The starting design was a 124-residue nanobody, modelled against a largely helical patch of an RNA-binding S4 domain-containing protein from Sphingobacteriaceae.

Target sequence: MQTFTLKGEFIQMIQLLKVMNWVEHGAMAQWVVEEGLVKYNGEVDLRKRLKVKVGDIVEFDGNKVKII

Starting nanobody: EVQLVESGGGLVQPGGSLRLSCAASGFSISRAGSGWFRQAPGQEREFVALIGRRDGSTDYSDSAKGRFTISRDNAKNTVYLQMNSLKPEDTGVYFCAALYIRTGGGRRTPEFYWGQGTQVTVSS

Modelled complex:
């Protein structure tokens, strides 16, 4: 499982997808969230600007990342 | 092989209208999400409009809301973007994109496809 070291209090879901390079173009990040392809702590979540924090797990397209 | 071919771009005066078309081949758009994105010189590609895979729901950028309408014609395998009240800020290359979800063995694999783009120029 990949990890992402959070440098602030949170990172927005769409920014996390961009920095992990899980989408070809950054503009696609909101698209994959709106299509229900992203899981937040095991459940599909449609919130594009969800604040992801230390301890959270995000999944997309067979990739997982834990925020540390 | 999957292809997306945009057409309908051109030069138009401010306040004018254009209708962009995106003809798809190699897959059925009825089973895919579809979208329009644009890119101005020196800028990142930005979201314009999406039409959802599941229920056909639509979403628009703040700049497109109220002026642009995304639609699709499944019989023609074509996605459209109707652009009204065009402004110079709308100038750019418009890309059609598709999100196809391949399912097999209980897995959902997203596949993204892009067209080559069509130029839209809004100028006096």
């Amino acid at each position: 499982m990949q990890t992402f070291t959070l440098k602030g209090e949170f990172i927005q879901m769409i920014q996390l997808l961009k920095v992990m390079n899980w989408v070809e173009h950054g503009a696609m990040a909101q698209w994959v969230v709106e299509e229900g392809l992203v899981k937040y702590n095991g459940e599909v979540d449609l919130r594009k600007r969800l604040k992801v924090k230390v301890g959270d797990i995000v999944e997309f397209d067979g990739n997982k990342v834990k925020i540390i | 092989e999957v292809q997306l071919v945009e057409s309908g771009g051109g030069l138009v005066q401010p306040g004018g209208s254009l209708r962009l078309s995106c003809a798809a081949s190699g897959f059925s758009i009825s089973r895919a999400g579809s979208g329009w994105f644009r890119q101005a010189p020196g800028q990142e590609r930005e979201f314009v409009a999406l039409i959802g895979r599941r229920d056909g729901s639509t979403d628009y950028s703040d700049s497109a809301k109220g002026r642009f309408t995304i639609s699709r014609d499944n019989a023609k395998n074509t996605v459209y973007l109707q652009m009204n009240s065009l402004k110079p800020e709308d100038t750019g290359v418009y890309f059609c994109a598709a999100l196809y979800i391949r399912t097999g063995g209980g897995r959902r694999t997203p596949e993204f496809y892009w067209g080559q783009g069509t130029q839209v120029t809004v100028s006096s």

Target W31 sat at the centre, surrounded by binder F37, L50, A97, L99 and F112. Binder R53 formed a salt bridge with target E35, while I101 and P110 in CDR3 covered target L37, F60 and D61. All structures and effects on binding here were computed, and none was tested experimentally. Substitutions always refer to the binder.

## Candidate 1

G to L at position 35, with A to I at position 98, gave a large predicted loss. Both small residues, in CDR1 and CDR3 respectively, had only grazed target W31. The candidate could not be placed reliably, perhaps because there was no room for the added bulk.

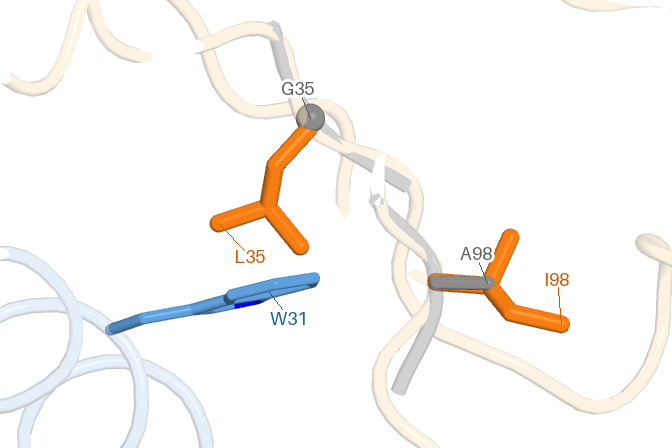
G to L at position 35 and A to I at position 98, overlaid on the parent's pose, with old side chains gray, new ones orange and target W31 blue. These views use one predicted model apiece and draw its polar contacts as dashes; only those that persist from model to model count as bonds in the text.

## Candidate 2

G to A at position 33 left predicted affinity about the same. The new CDR1 methyl group rested on target W31, but binder A97 lost its contact with that ring, among other shifts that may have cancelled out. The parent was kept.

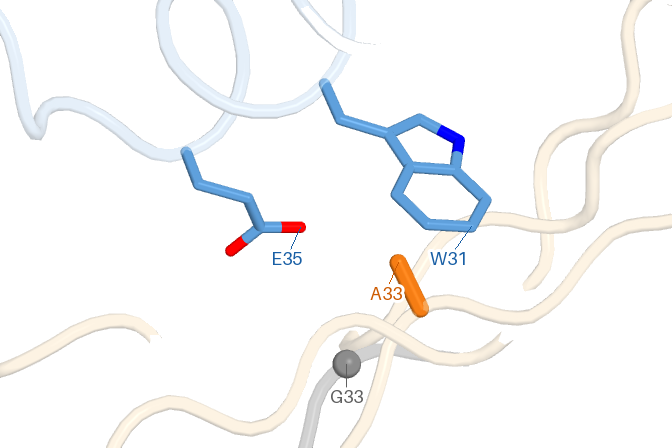
G to A at position 33, with target W31 and E35.

## Candidate 3

G to E at position 52 and R to M at position 108 came out ahead in the prediction, and both were carried forward. The contacts do not clearly explain why. In CDR2, E52 sat near the like-charged target E34, while M108 in CDR3 only brushed target L37. Binder R54 gained packing against target E35, but neither substitution can be credited alone.

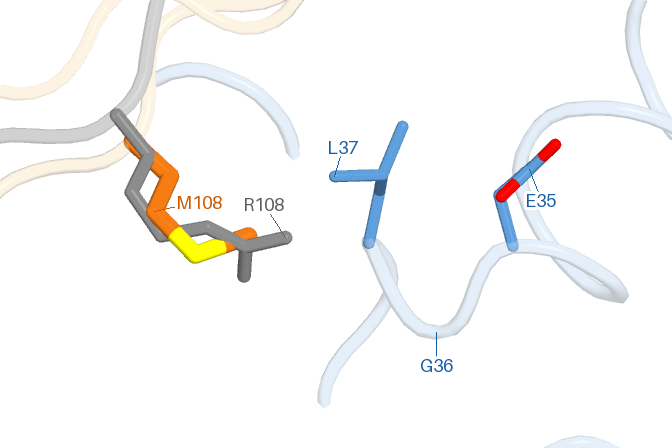
R to M at position 108, with target E35, G36 and L37.

## Candidate 4

With G to Y at position 33 and I to L at position 101, the modelled interaction got weaker. The tyrosine lay against target W31 and hydrogen-bonded to E35, while residue 101 moved from target L37 to E35. Binder R53 and R54 each lost a contact with E35, suggesting that the new contacts came at CDR2's expense.

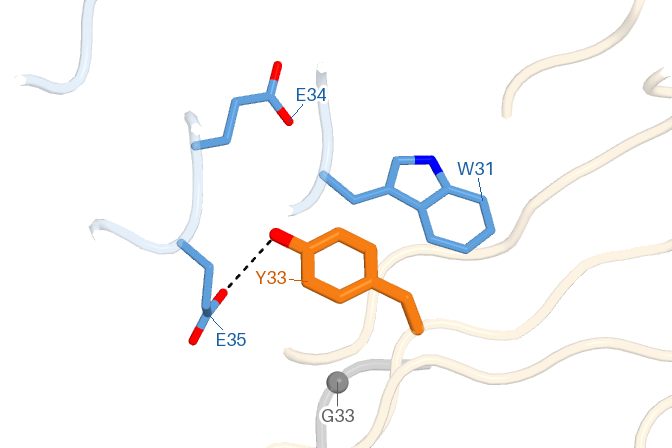
G to Y at position 33, with target W31, E34 and E35.

## Candidate 5

I to L at both positions 51 and 101 made no appreciable difference to the prediction, so the parent stayed. Residue 51 in CDR2 still skimmed target E35, and residue 101 still met target L37, as might be expected for hydrophobic side chains of equal size.

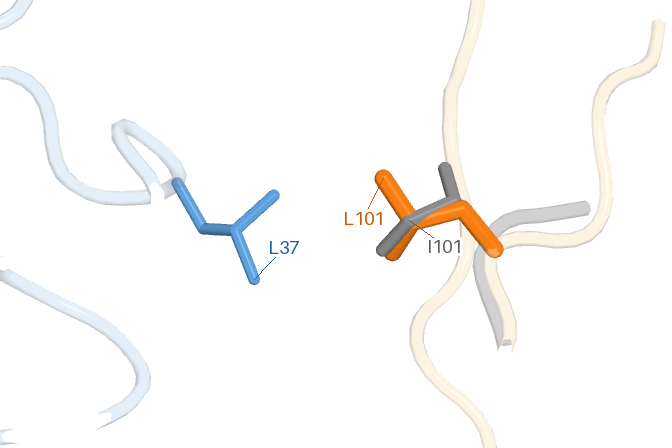
I to L at position 101, with target L37.

## Candidate 6

L to F at position 50, with R to P at position 53, was predicted to diminish binding sharply. No dependable pose emerged. Phenylalanine may have crowded target W31, where leucine had fitted, while proline removed the charge that paired with target E35 and could have distorted CDR2.

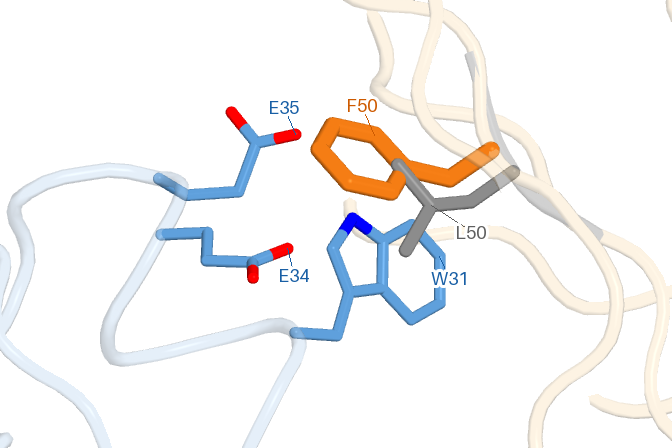
L to F at position 50, with target W31, E34 and E35.

## Candidate 7

After F to Y at position 112, predicted affinity was lower. This CDR3 ring kept its contacts with target M28 and V32 but lost W31. The added hydroxyl probably suited these hydrophobic surroundings poorly and shifted the ring.

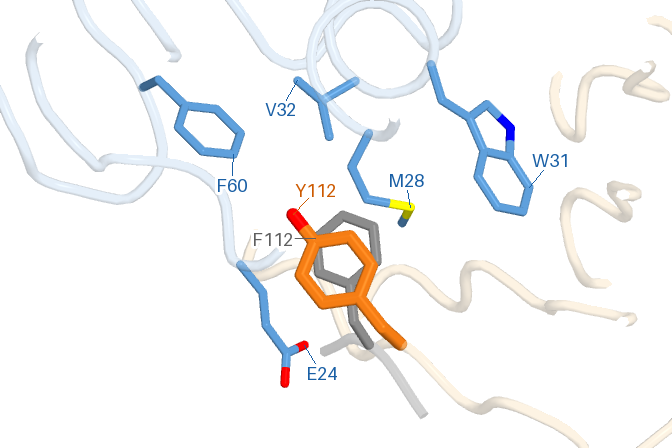
F to Y at position 112, with target E24, M28, W31, V32 and F60.

## Candidate 8

L to E at position 50 produced a predicted loss. Glutamate still lay against target W31 and even hydrogen-bonded to it, but brought negative charge close to target E34. Binder R53 and R54 also lost contacts with target E35. Repulsion and the cost of burying a carboxylate plausibly outweighed the new bond.

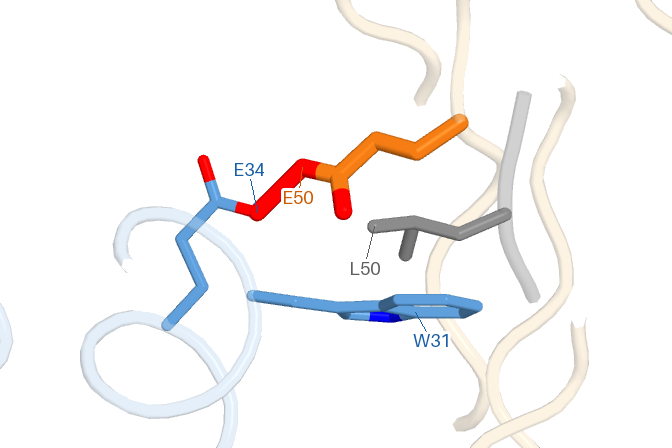
L to E at position 50, with target W31 and E34.

## Candidate 9

R to T at position 54, with A to Y at position 97, came out far behind in the prediction. In the parent, R54 had contacted target E35 and A97 had sat against target W31. The candidate had no convincing pose. Overfilling the space beside W31 is one possible cause, and losing the arginine is another.

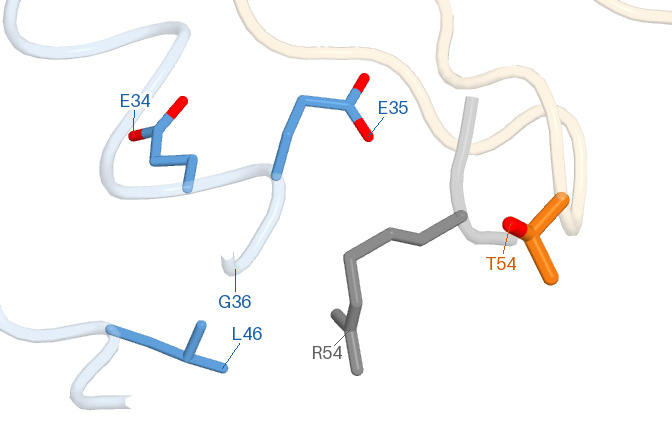
R to T at position 54, overlaid on the parent's pose, with target E34, E35, G36 and L46.

## Candidate 10

R to L at position 53 and L to Y at position 99 weakened the modelled interaction. L53 kept the backbone hydrogen bond to target E35 but could not form the salt bridge, and binder R107 lost its own bridge to target D61. Y99 added target L37 to its contacts with W31 and E35, so touching more residues was not enough.

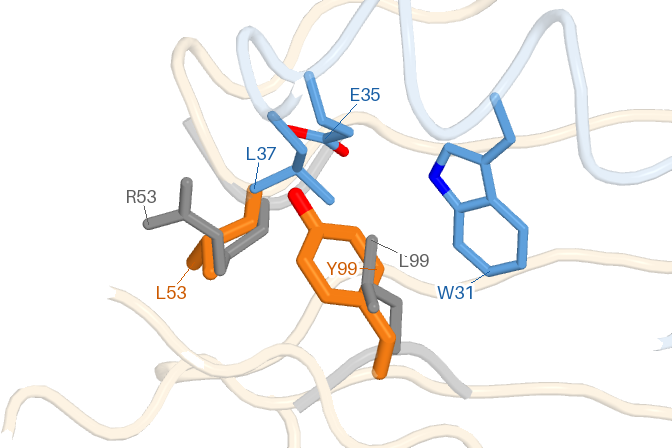
L to Y at position 99 and R to L at position 53, with target W31, E35 and L37.

## Candidate 11

L to Y at position 50, with R to Y at position 54, brought a large predicted loss. The parent's contacts with target W31 and E35 gave way to an uncertain placement. As in candidate 6, a ring at position 50 may have been too large, though again it was not tested alone.

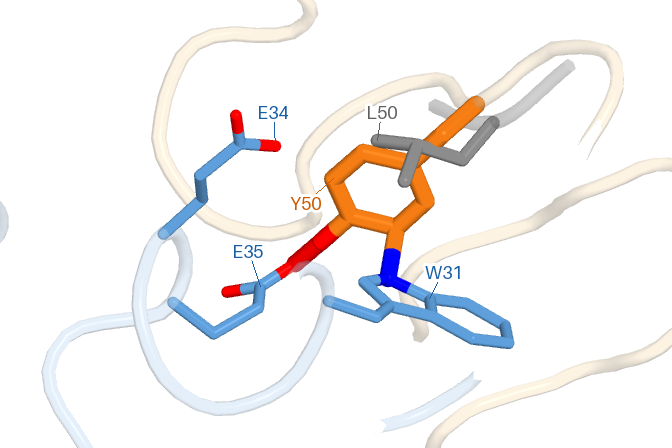
L to Y at position 50, with target W31, E34 and E35.

## Candidate 12

R to K at position 54 and P to Y at position 110 lowered predicted affinity. Y110 kept target F60 and D61, reached L37 and hydrogen-bonded to D61. However, K54 made no lasting contact where arginine had held target E35, and binder R107 lost its salt bridge to D61. Those losses may have outweighed the additions.

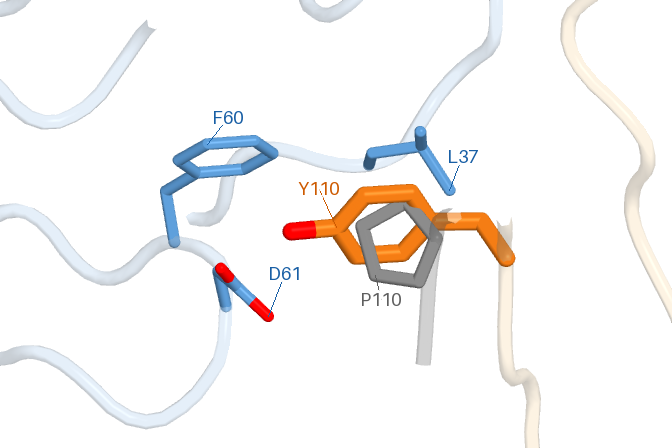
P to Y at position 110, with target L37, F60 and D61.

## Candidate 13

On its own, L to Y at position 99 was predicted to diminish binding greatly. Leucine had fitted against target W31 and E35, whereas tyrosine left no trustworthy pose, suggesting a poor fit for the larger ring. The contacts do not explain why candidate 10, which shared this substitution, suffered less.

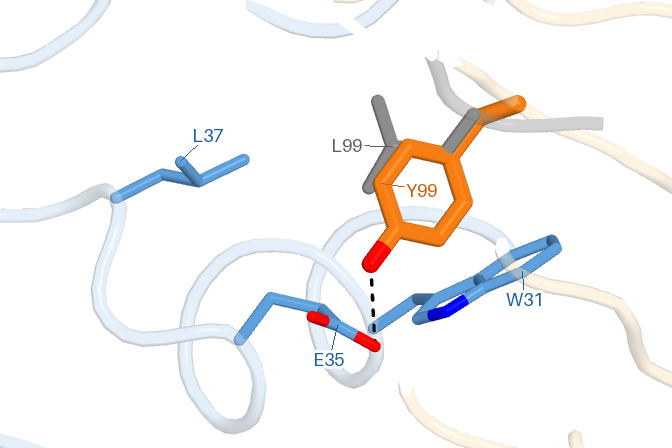
L to Y at position 99, with target W31, E35 and L37.

## Candidate 14

With L to D at position 99 and T to Q at position 109, the modelled interaction became far weaker, and no pose could be assigned with confidence. T109 in CDR3 had hardly reached target D61, so aspartate is the likelier cause: it replaced a hydrophobic partner of target W31 with a negative charge near E35.

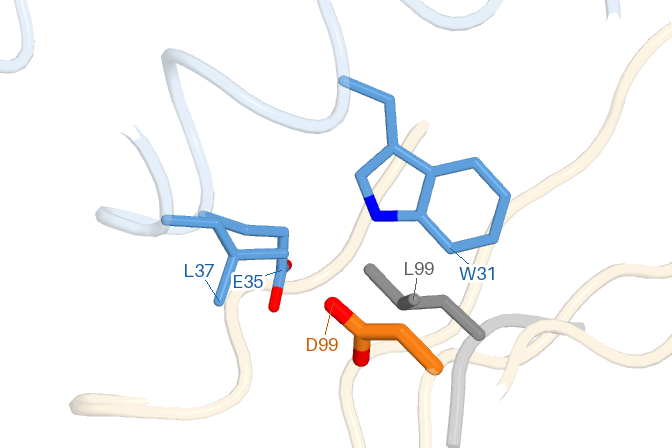
L to D at position 99, with target W31, E35 and L37.

## Candidate 15

G to N at position 33, with I to V at position 101, gave a predicted gain and became the parent. N33 rested on target W31 and hydrogen-bonded to E35, while V101 touched both E35 and L37. Binder F37 exchanged target W31 for H25 and M28. Y33 had made similar contacts in candidate 4, so compactness may have mattered, but the two substitutions were not separated.

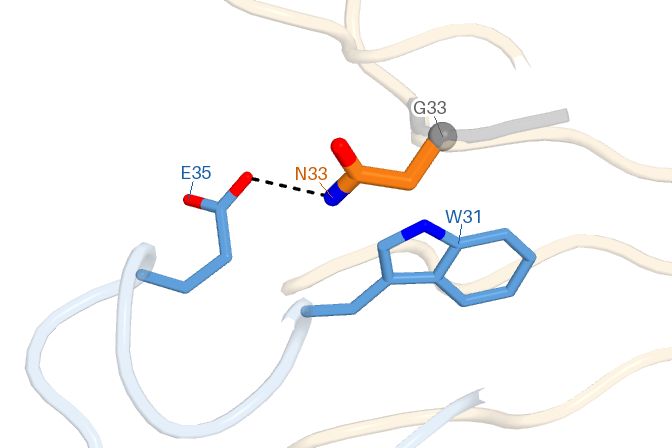
G to N at position 33, with the old binder overlaid on the new pose beside target W31 and E35.

## Candidate 16

G to L at position 35, this time alone, fell far behind in the prediction. Glycine had lain just within reach of target W31, and leucine again left the pose unresolved. Position 35 probably served by leaving room for that ring.

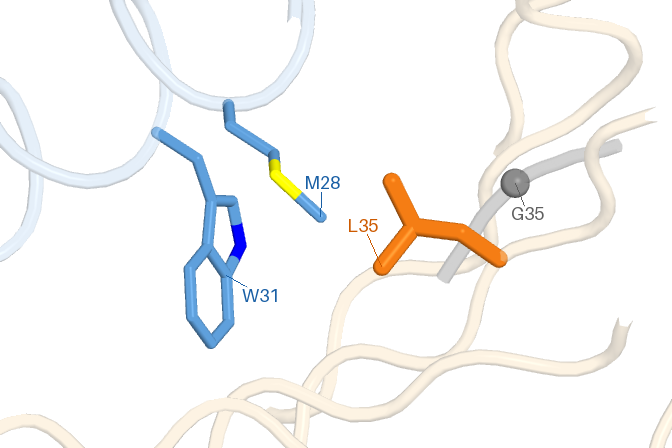
G to L at position 35, with target M28 and W31.

## Candidate 17

E to H at position 52 was predicted to boost binding and was kept. Glutamate had faced the negative charge of target E34. Histidine instead hydrogen-bonded to E34 and nestled against target Q30, W31 and E34. Relief of repulsion and better packing probably both contributed.

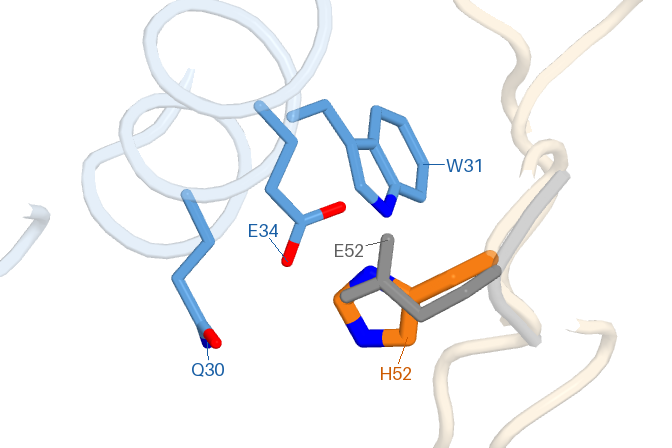
E to H at position 52, with target Q30, W31 and E34.

## The resulting design

Candidate 17 was the best overall, far ahead of the start in the prediction. It carried N33, H52, V101 and M108.

Final nanobody: EVQLVESGGGLVQPGGSLRLSCAASGFSISRANSGWFRQAPGQEREFVALIHRRDGSTDYSDSAKGRFTISRDNAKNTVYLQMNSLKPEDTGVYFCAALYVRTGGGRMTPEFYWGQGTQVTVSS

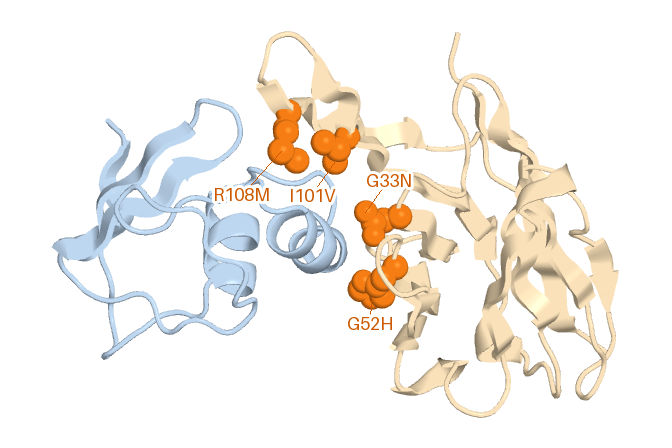
The final complex, with the target pale blue, the binder pale orange and side chains that differ from the start as orange spheres.

The predictions favor a close but uncrowded fit around target W31, with leucines at binder positions 50 and 99, glycine at 35 and probably a small residue at 97. They favor phenylalanine over tyrosine at 112, against target M28 and V32. Binder F37 and W114 extended this aromatic surface around target H25 and M28, while the nonpolar V101, M108 and P110 covered target L37.

Beside the acidic target E34 and E35, the predictions favor hydrogen-bond donors and positive charge, supplied here by N33, H52, R53 and R54. They argue against acidic or aromatic residues at 50 and 99, bulk at 35 and, less certainly, giving up either CDR2 arginine.